# Designing a minibinder against ThiS

The target is the thiamine biosynthesis protein ThiS from Ornatilinea apprima.

Target sequence: MIEFLGVARNVTGIRKFPIKVSEQATYHDVTRLLSEMYPTLVGEVIHESGDTFIESNVISRNGQQMIRSEQFHQQPADGDLLLVMSILAGG

Starting binder sequence: PNDDLPETPEDRRRRKKAIKFLKKALRTLLATKAILKAKGNKNENIAILVNFLILYTKALLKYVQAGHRDHAGFVGDLIYMMKILARLIKADQ

Co-folded model of the target and the binder:
Amino acid sequence: MIEFLGVARNVTGIRKFPIKVSEQATYHDVTRLLSEMYPTLVGEVIHESGDTFIESNVISRNGQQMIRSEQFHQQPADGDLLLVMSILAGG
Amino acid sequence: PNDDLPETPEDRRRRKKAIKFLKKALRTLLATKAILKAKGNKNENIAILVNFLILYTKALLKYVQAGHRDHAGFVGDLIYMMKILARLIKADQ
């Protein structure tokens, strides 16, 4: 489950939706999928590489763990709520 | 954004209200960070979230002060995320 907060919600018009990824998917893989589904995120929330977030933006796993770009090699668990927290341009 | 059009009295009221709220939220977040530092906070997730929210609030305050009128959604998201922070801090106690 993905929830968009801030810029991500504003530019997509979407608040919350499910996604399907493999058991071995990392946060890099989730980010790539999001860039494909919502190209408007690239350059605003997602780095131009398509596989990591722009500096200040983070993923929160269930509101308990904060995943920064350094941890994107890690894997979400099945049933996780991933909060995409994004700051207005130039953050 | 809407800065090309004259600000109506209602638009101005909403903008001033948003600015007042955001300044209060920023003071709250900075006080929270100071308290956590004084207590020797060791929860990295709390530190990351409070720092993110300080940056988010500062950027949003600048956005609203510039006259952008589509700020209500961003303010709602801030409130939601501040509740997450409060729950995270409470759970850490």

All structures and effects on binding here are computed, not measured, so they may be mistaken.

## Helix 3 and the middle of helix 2

The first step is G73Q, in binder helix 3, where the glycine backbone hydrogen-bonds to target Arg9. Computed binding holds level, and the starting design remains the incumbent. The glutamine lies against Arg9, but the hydrogen bond goes, as does the packing of binder Asp77 on that arginine, so gains and losses may cancel.

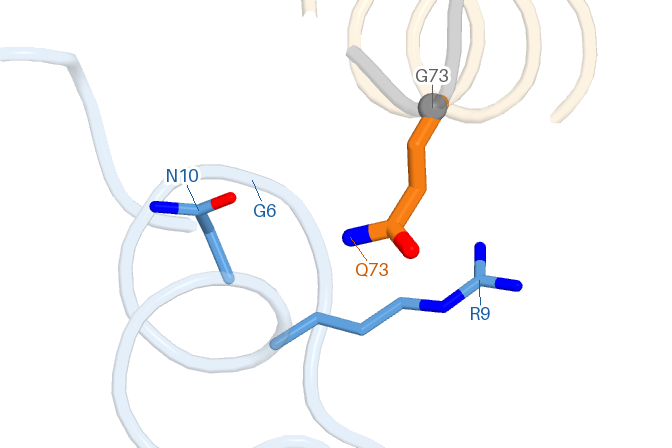
G73Q near target Gly6, Arg9 and Asn10, with the old side chain gray, the new one orange and target residues blue. Here and below, any dashes link polar atoms that lie close in one sampled model; a bond that most other predictions lack is treated as absent in the text.

Next, D70N and M81R come together. Binder Asp70, in a loop, grazes target Asn10, while Met81 in helix 3 rests on target Leu5 and Met85. Computed binding goes down sharply, and the model cannot place the binder reliably. A charge forced into a hydrophobic patch at position 81 is the likely cause, though this step does not separate the replacements.

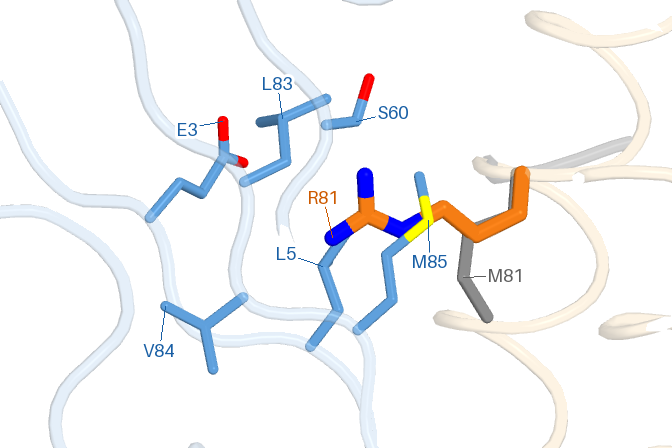
M81R, laid onto the earlier pose, with target Glu3, Leu5, Leu83 and Met85.

L49Q replaces a helix 2 leucine that meets target Met66 and Met85. There is no real change in computed binding. Glutamine keeps Met66 and loses Met85, while binder Phe52 picks up target Val58, which may compensate.

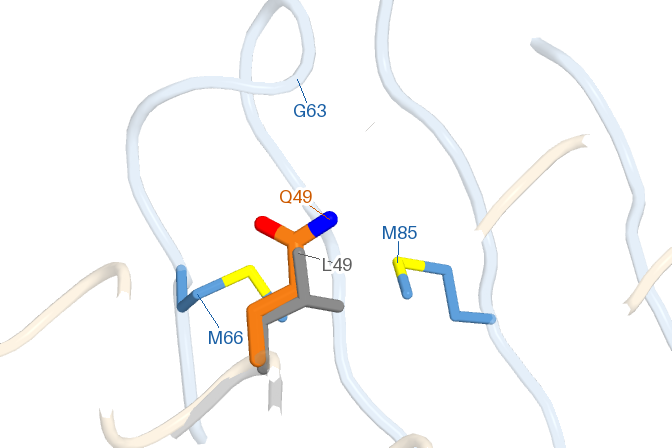
L49Q beside target Gly63, Met66 and Met85.

Further along helix 2, L55M changes a leucine that only brushes target Ser56 and Ile87. Computed binding stays where it was. Methionine packs against both, but the closer fit seems to be worth little.

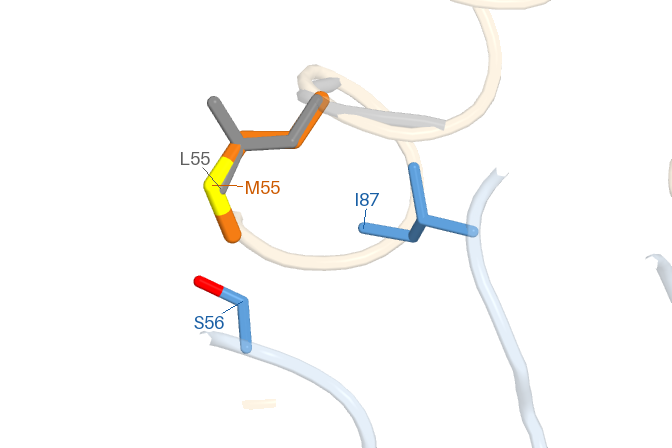
L55M with target Ser56 and Ile87.

D77L returns to helix 3. The aspartate lies against target Leu5 and Arg9, forms a salt bridge with Arg9 and hydrogen-bonds to the Gly6 backbone. Down goes computed binding, by a large margin, leaving no trustworthy pose. Leucine can make neither polar interaction, which suggests that they anchor this helix.

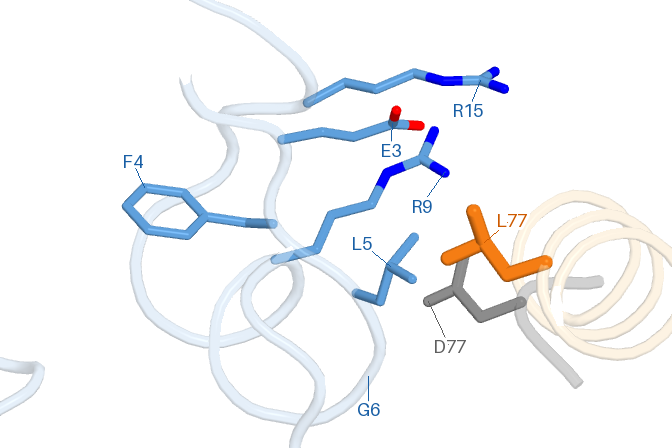
D77L among target Leu5, Gly6, Arg9 and Arg15.

D70N is now tried alone, at the loop position that skims target Asn10. Computed binding is essentially unchanged. Asparagine makes the same faint contact, although binder Asp77 stops packing on target Arg9. This points to M81R as the source of the earlier collapse.

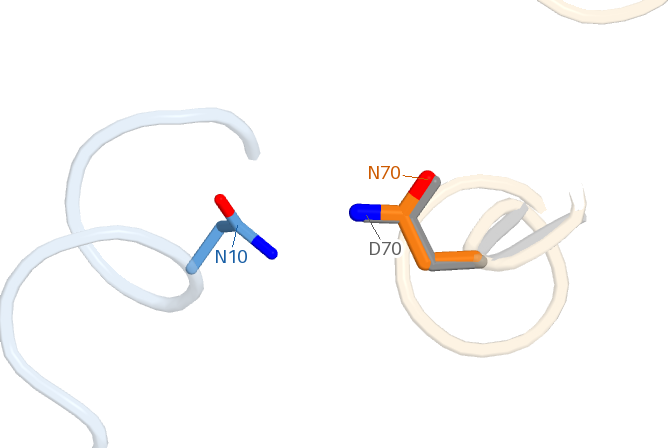
D70N near target Asn10.

## Around target Gly63 to Met66

L88A shortens the binder's Leu88, which sits late in helix 3 against target Gln64. The step leaves computed binding flat. Alanine scarcely reaches target Gly63, and binder Phe52 gains target Val58. The leucine apparently contributes little.

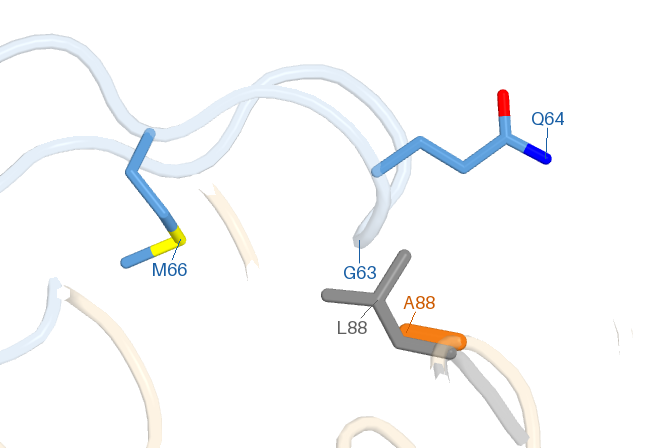
L88A beside target Gly63, Gln64 and Met66.

N45Q lengthens a helix 2 asparagine that leans on target Gln65 and hydrogen-bonds to the backbone of Gln64 and Met66. Computed binding neither rises nor falls. Glutamine retains the Gln65 packing and the Met66 bond, so the bond to Gln64 looks dispensable.

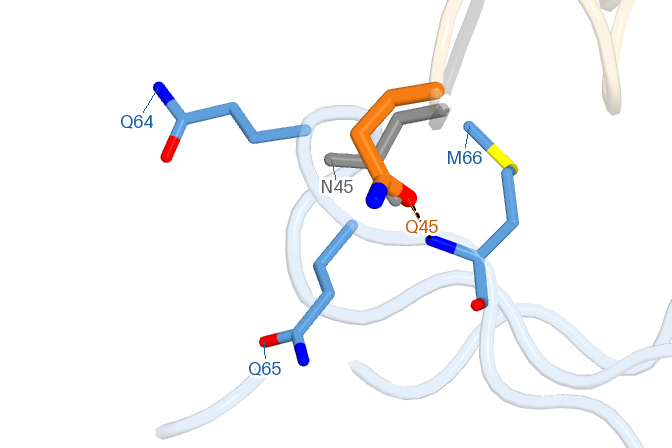
N45Q with target Gln64, Gln65 and Met66.

## The target's tail and sheet

In A59R, the outgoing helix 2 alanine is just within reach of target Ile87 and Leu88. Computed binding goes up, and this variant becomes the incumbent. Arginine stretches along the target's C-terminal tail from Ile87 to Gly90 and hydrogen-bonds to its Leu88 backbone. Binder Phe52 also gains target Ser56, while binder Tyr56 leaves target Gly6. The benefit probably comes from a long side chain with a polar tip covering surface that alanine left open.

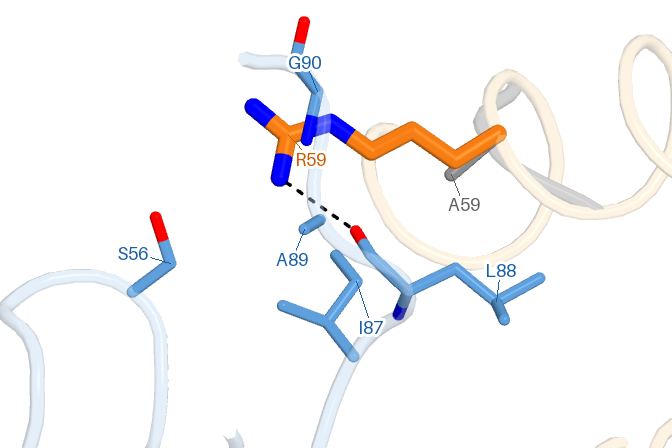
A59R with target Ser56, Ile87, Leu88, Ala89 and Gly90.

The next step pairs Y80R with L88M in helix 3. Binder Tyr80 sits on target Glu3 and Leu5 and hydrogen-bonds to Glu3, and binder Leu88 touches target Gln64. With the pair, computed binding goes up, so both join Arg59 in the incumbent. Arg80 keeps the packing and forms a salt bridge with Glu3, Met88 spreads over target Gly63, Gln64 and Met66, and binder Phe52 adds target Val58. Charge pairing and broader packing could each help, and neither replacement can be credited alone.

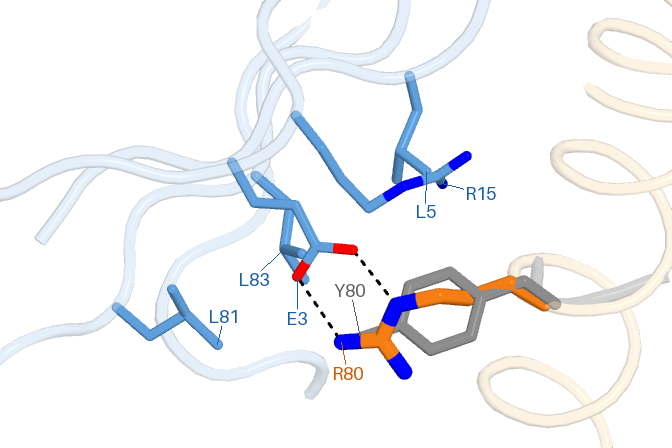
Y80R with target Glu3, Leu5, Arg15, Leu81 and Leu83.

N45I and F52M arrive together in helix 2. Binder Asn45 holds target Gln65 and the Met66 backbone, while Phe52 covers target Ser56, Val58, Met85, Ser86 and Ile87. Computed binding goes down steeply, and no dependable pose emerges. Isoleucine cannot make the side-chain hydrogen bond that asparagine and glutamine both offer, and methionine lacks the broad ring. Either loss could be responsible.

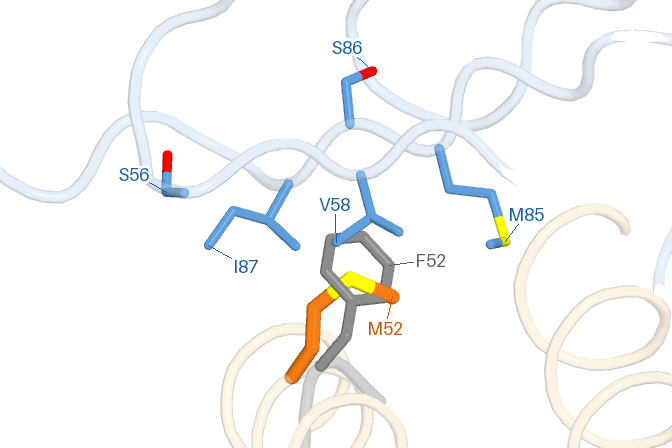
F52M with target Ser56, Val58, Met85, Ser86 and Ile87.

## The binder's N-terminus

P1S changes the binder's first residue, which has no lasting contact with the target. Computed binding goes up, and Ser1 is carried into the incumbent. The serine makes no stable contact either, so the contacts do not explain the gain.

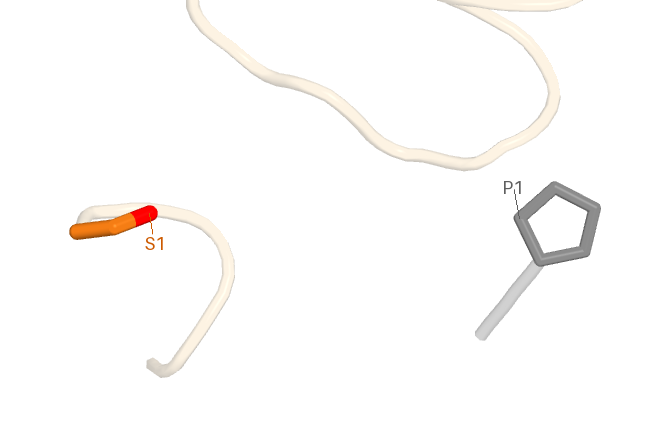
P1S, with the old binder laid onto the new pose and no target residue close enough to draw.

## Around target Ile87 and Asn10

F52Y and L55F enlarge neighbors on helix 2. Binder Phe52 spans target Ser56, Val58 and Met85 through Ile87, and binder Leu55 also rests on Ile87. The result is a large drop in computed binding. Tyr52 hydrogen-bonds to the target's Ser86 backbone but leaves Ser56, which Phe55 now touches. Binder Arg59 loses a salt bridge to target Glu55 that is present in the incumbent. Crowding is a plausible reason, though the blame cannot be divided.

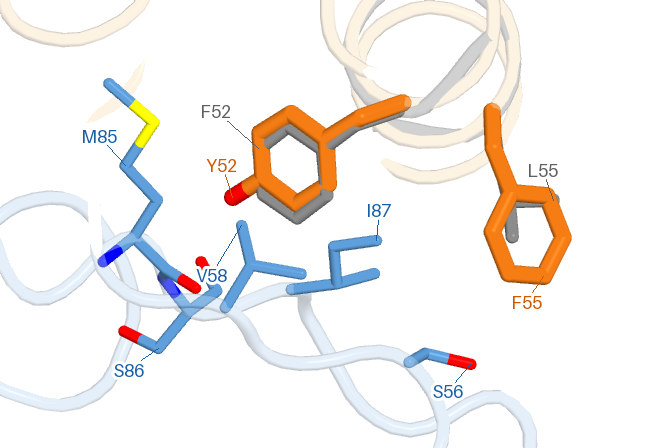
F52Y and L55F with target Ser56, Val58, Met85, Ser86 and Ile87.

On helix 3, F74T is combined with I84L. Binder Phe74 nestles among target Gly6, Val7, Asn10 and Leu88, and Ile84 lies on target Gly63. Computed binding goes down heavily. Thr74 reaches only Gly6, whereas Leu84 keeps Gly63. Packing also loosens along the helix, between binder Asp77, Arg80 and Met88 and target Arg9, Glu3 and Gln64 respectively. The missing ring is the likelier cause, but it is not isolated here.

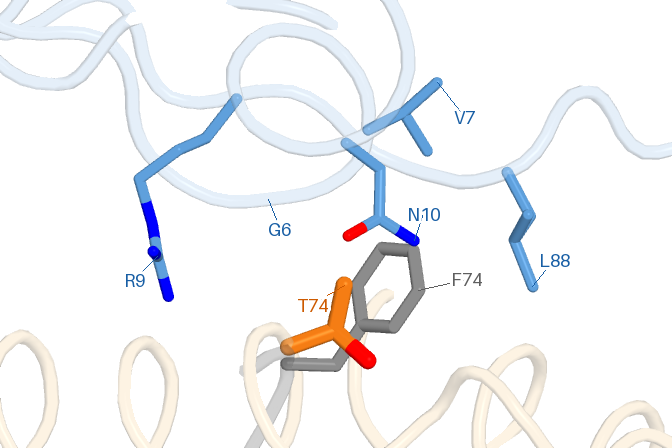
F74T with target Gly6, Val7, Arg9, Asn10 and Leu88.

R59A removes the binder arginine that runs along the target's tail, bonds to its Leu88 backbone and pairs with target Glu55. Computed binding goes down. Alanine hardly meets target Ile87 and Leu88, and binder Leu55 slips off Ile87. The reversal supports the view that the arginine's reach and polar bonds matter.

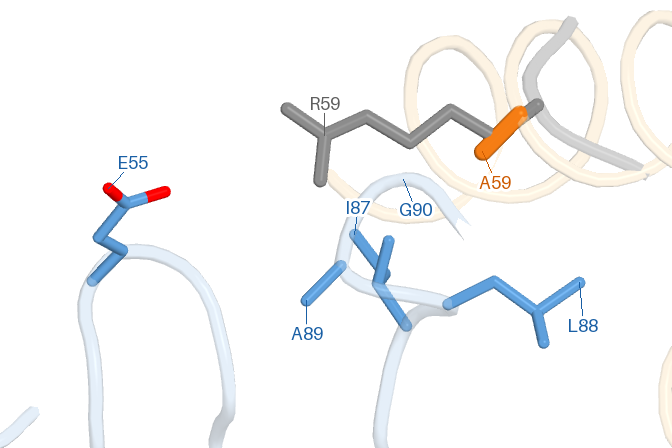
R59A with target Glu55, Ile87, Leu88, Ala89 and Gly90.

F74Q is a lone replacement of the ring that contacts target Gly6, Val7, Asn10 and Leu88. Here computed binding goes down. Glutamine keeps Gly6 and Asn10 but loses the hydrophobic Val7 and Leu88. Binder Asp77 and Arg80 also pack less fully, as in the Thr74 variant, suggesting that the ring helps seat helix 3.

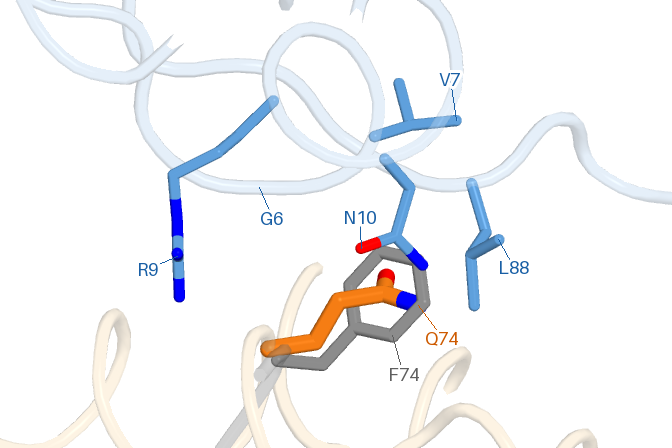
F74Q with target Gly6, Val7, Arg9, Asn10 and Leu88.

F52M is then tested by itself, on the ring that covers target Ser56, Val58 and Met85 through Ile87. Computed binding is about the same as the incumbent's. Methionine gives up the serines but keeps Val58, Met85 and Ile87, so these hydrophobic contacts seem sufficient. That makes N45I the main suspect in the earlier paired step.

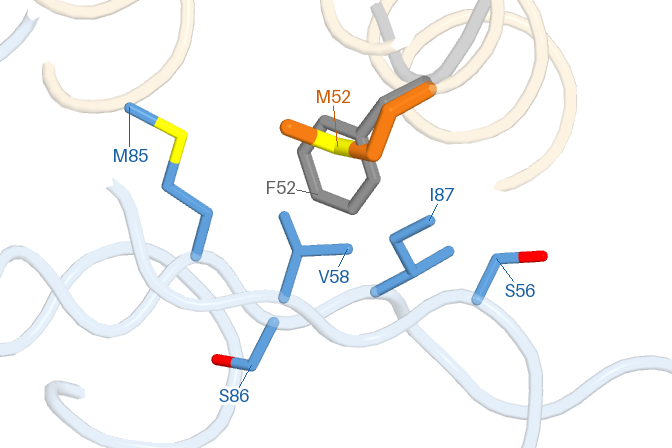
F52M against target Ser56, Val58, Met85, Ser86 and Ile87.

Another step couples L55V with R59A. Binder Leu55 touches target Ile87, and Arg59 engages target Glu55 and the tail. Together they send computed binding down. Valine still meets Ile87, but Ala59 makes only glancing contact and binder Phe52 loses target Ser56. Since R59A alone gives a similar decline, the lost arginine probably accounts for it.

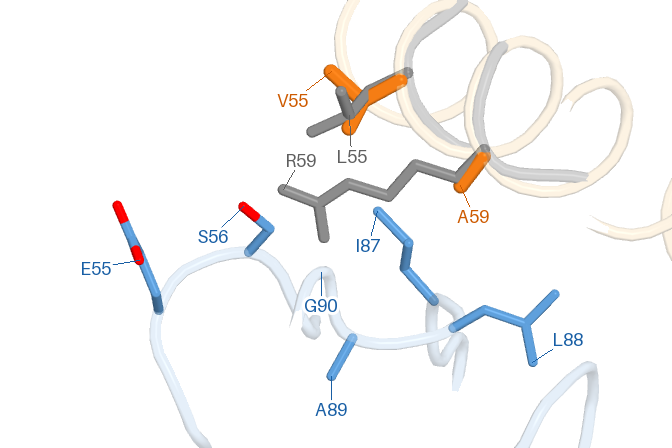
L55V and R59A with target Glu55, Ser56 and Ile87 through Gly90.

F74Y adds a hydroxyl to the binder ring lying among target Gly6, Val7, Asn10 and Leu88. Computed binding holds steady, so the incumbent keeps phenylalanine. Tyrosine preserves all these contacts and adds a hydrogen bond to Asn10. The ring seems to do the work, with the new bond perhaps only replacing one to water.

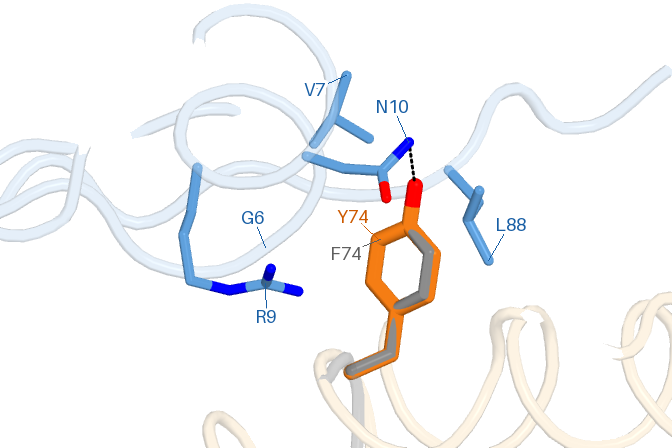
F74Y with target Gly6, Val7, Arg9, Asn10 and Leu88.

## The whole interface

The best design carries P1S, A59R, Y80R and L88M. Its computed binding is far above that of the starting design, and its interface is predicted with confidence.

Final binder sequence: SNDDLPETPEDRRRRKKAIKFLKKALRTLLATKAILKAKGNKNENIAILVNFLILYTKRLLKYVQAGHRDHAGFVGDLIRMMKILARMIKADQ

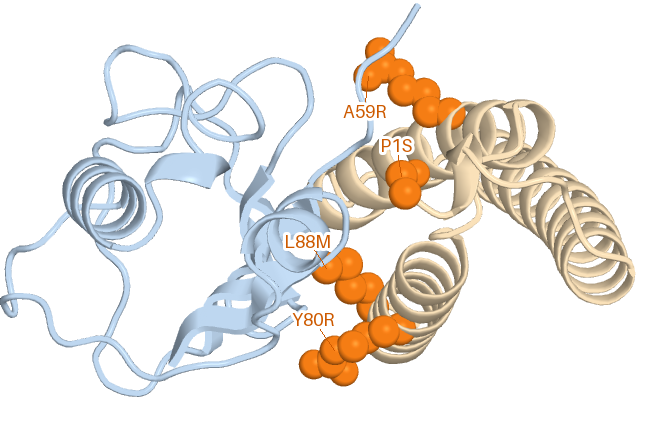
The final complex, with the target pale blue, the binder pale orange and the side chains that differ from the start as orange spheres.

On binder helix 3, the predictions favor aspartate at 77 for target Arg9 and the Gly6 backbone, an aromatic ring at 74 against target Val7 and Leu88, and a hydrophobic residue at 81 over target Leu5 and Met85. Binder Arg80, facing target Glu3, and Met88, near target Gln64, are favored as a pair.

On helix 2, they favor arginine at 59 along the target's tail, phenylalanine or methionine at 52 over target Val58, Met85 and Ile87, and an amide at 45 for the target's Met66 backbone. Binder positions 49, 55, 70 and 73 tolerate the single replacements tried without gain, and serine at position 1 helps for no evident reason.

The predictions argue against leucine at binder position 77, alanine at 59 and a polar, nonaromatic residue at 74. On the less direct evidence of paired replacements, they also disfavor arginine at 81, isoleucine at 45, and added bulk at 52 and 55 together.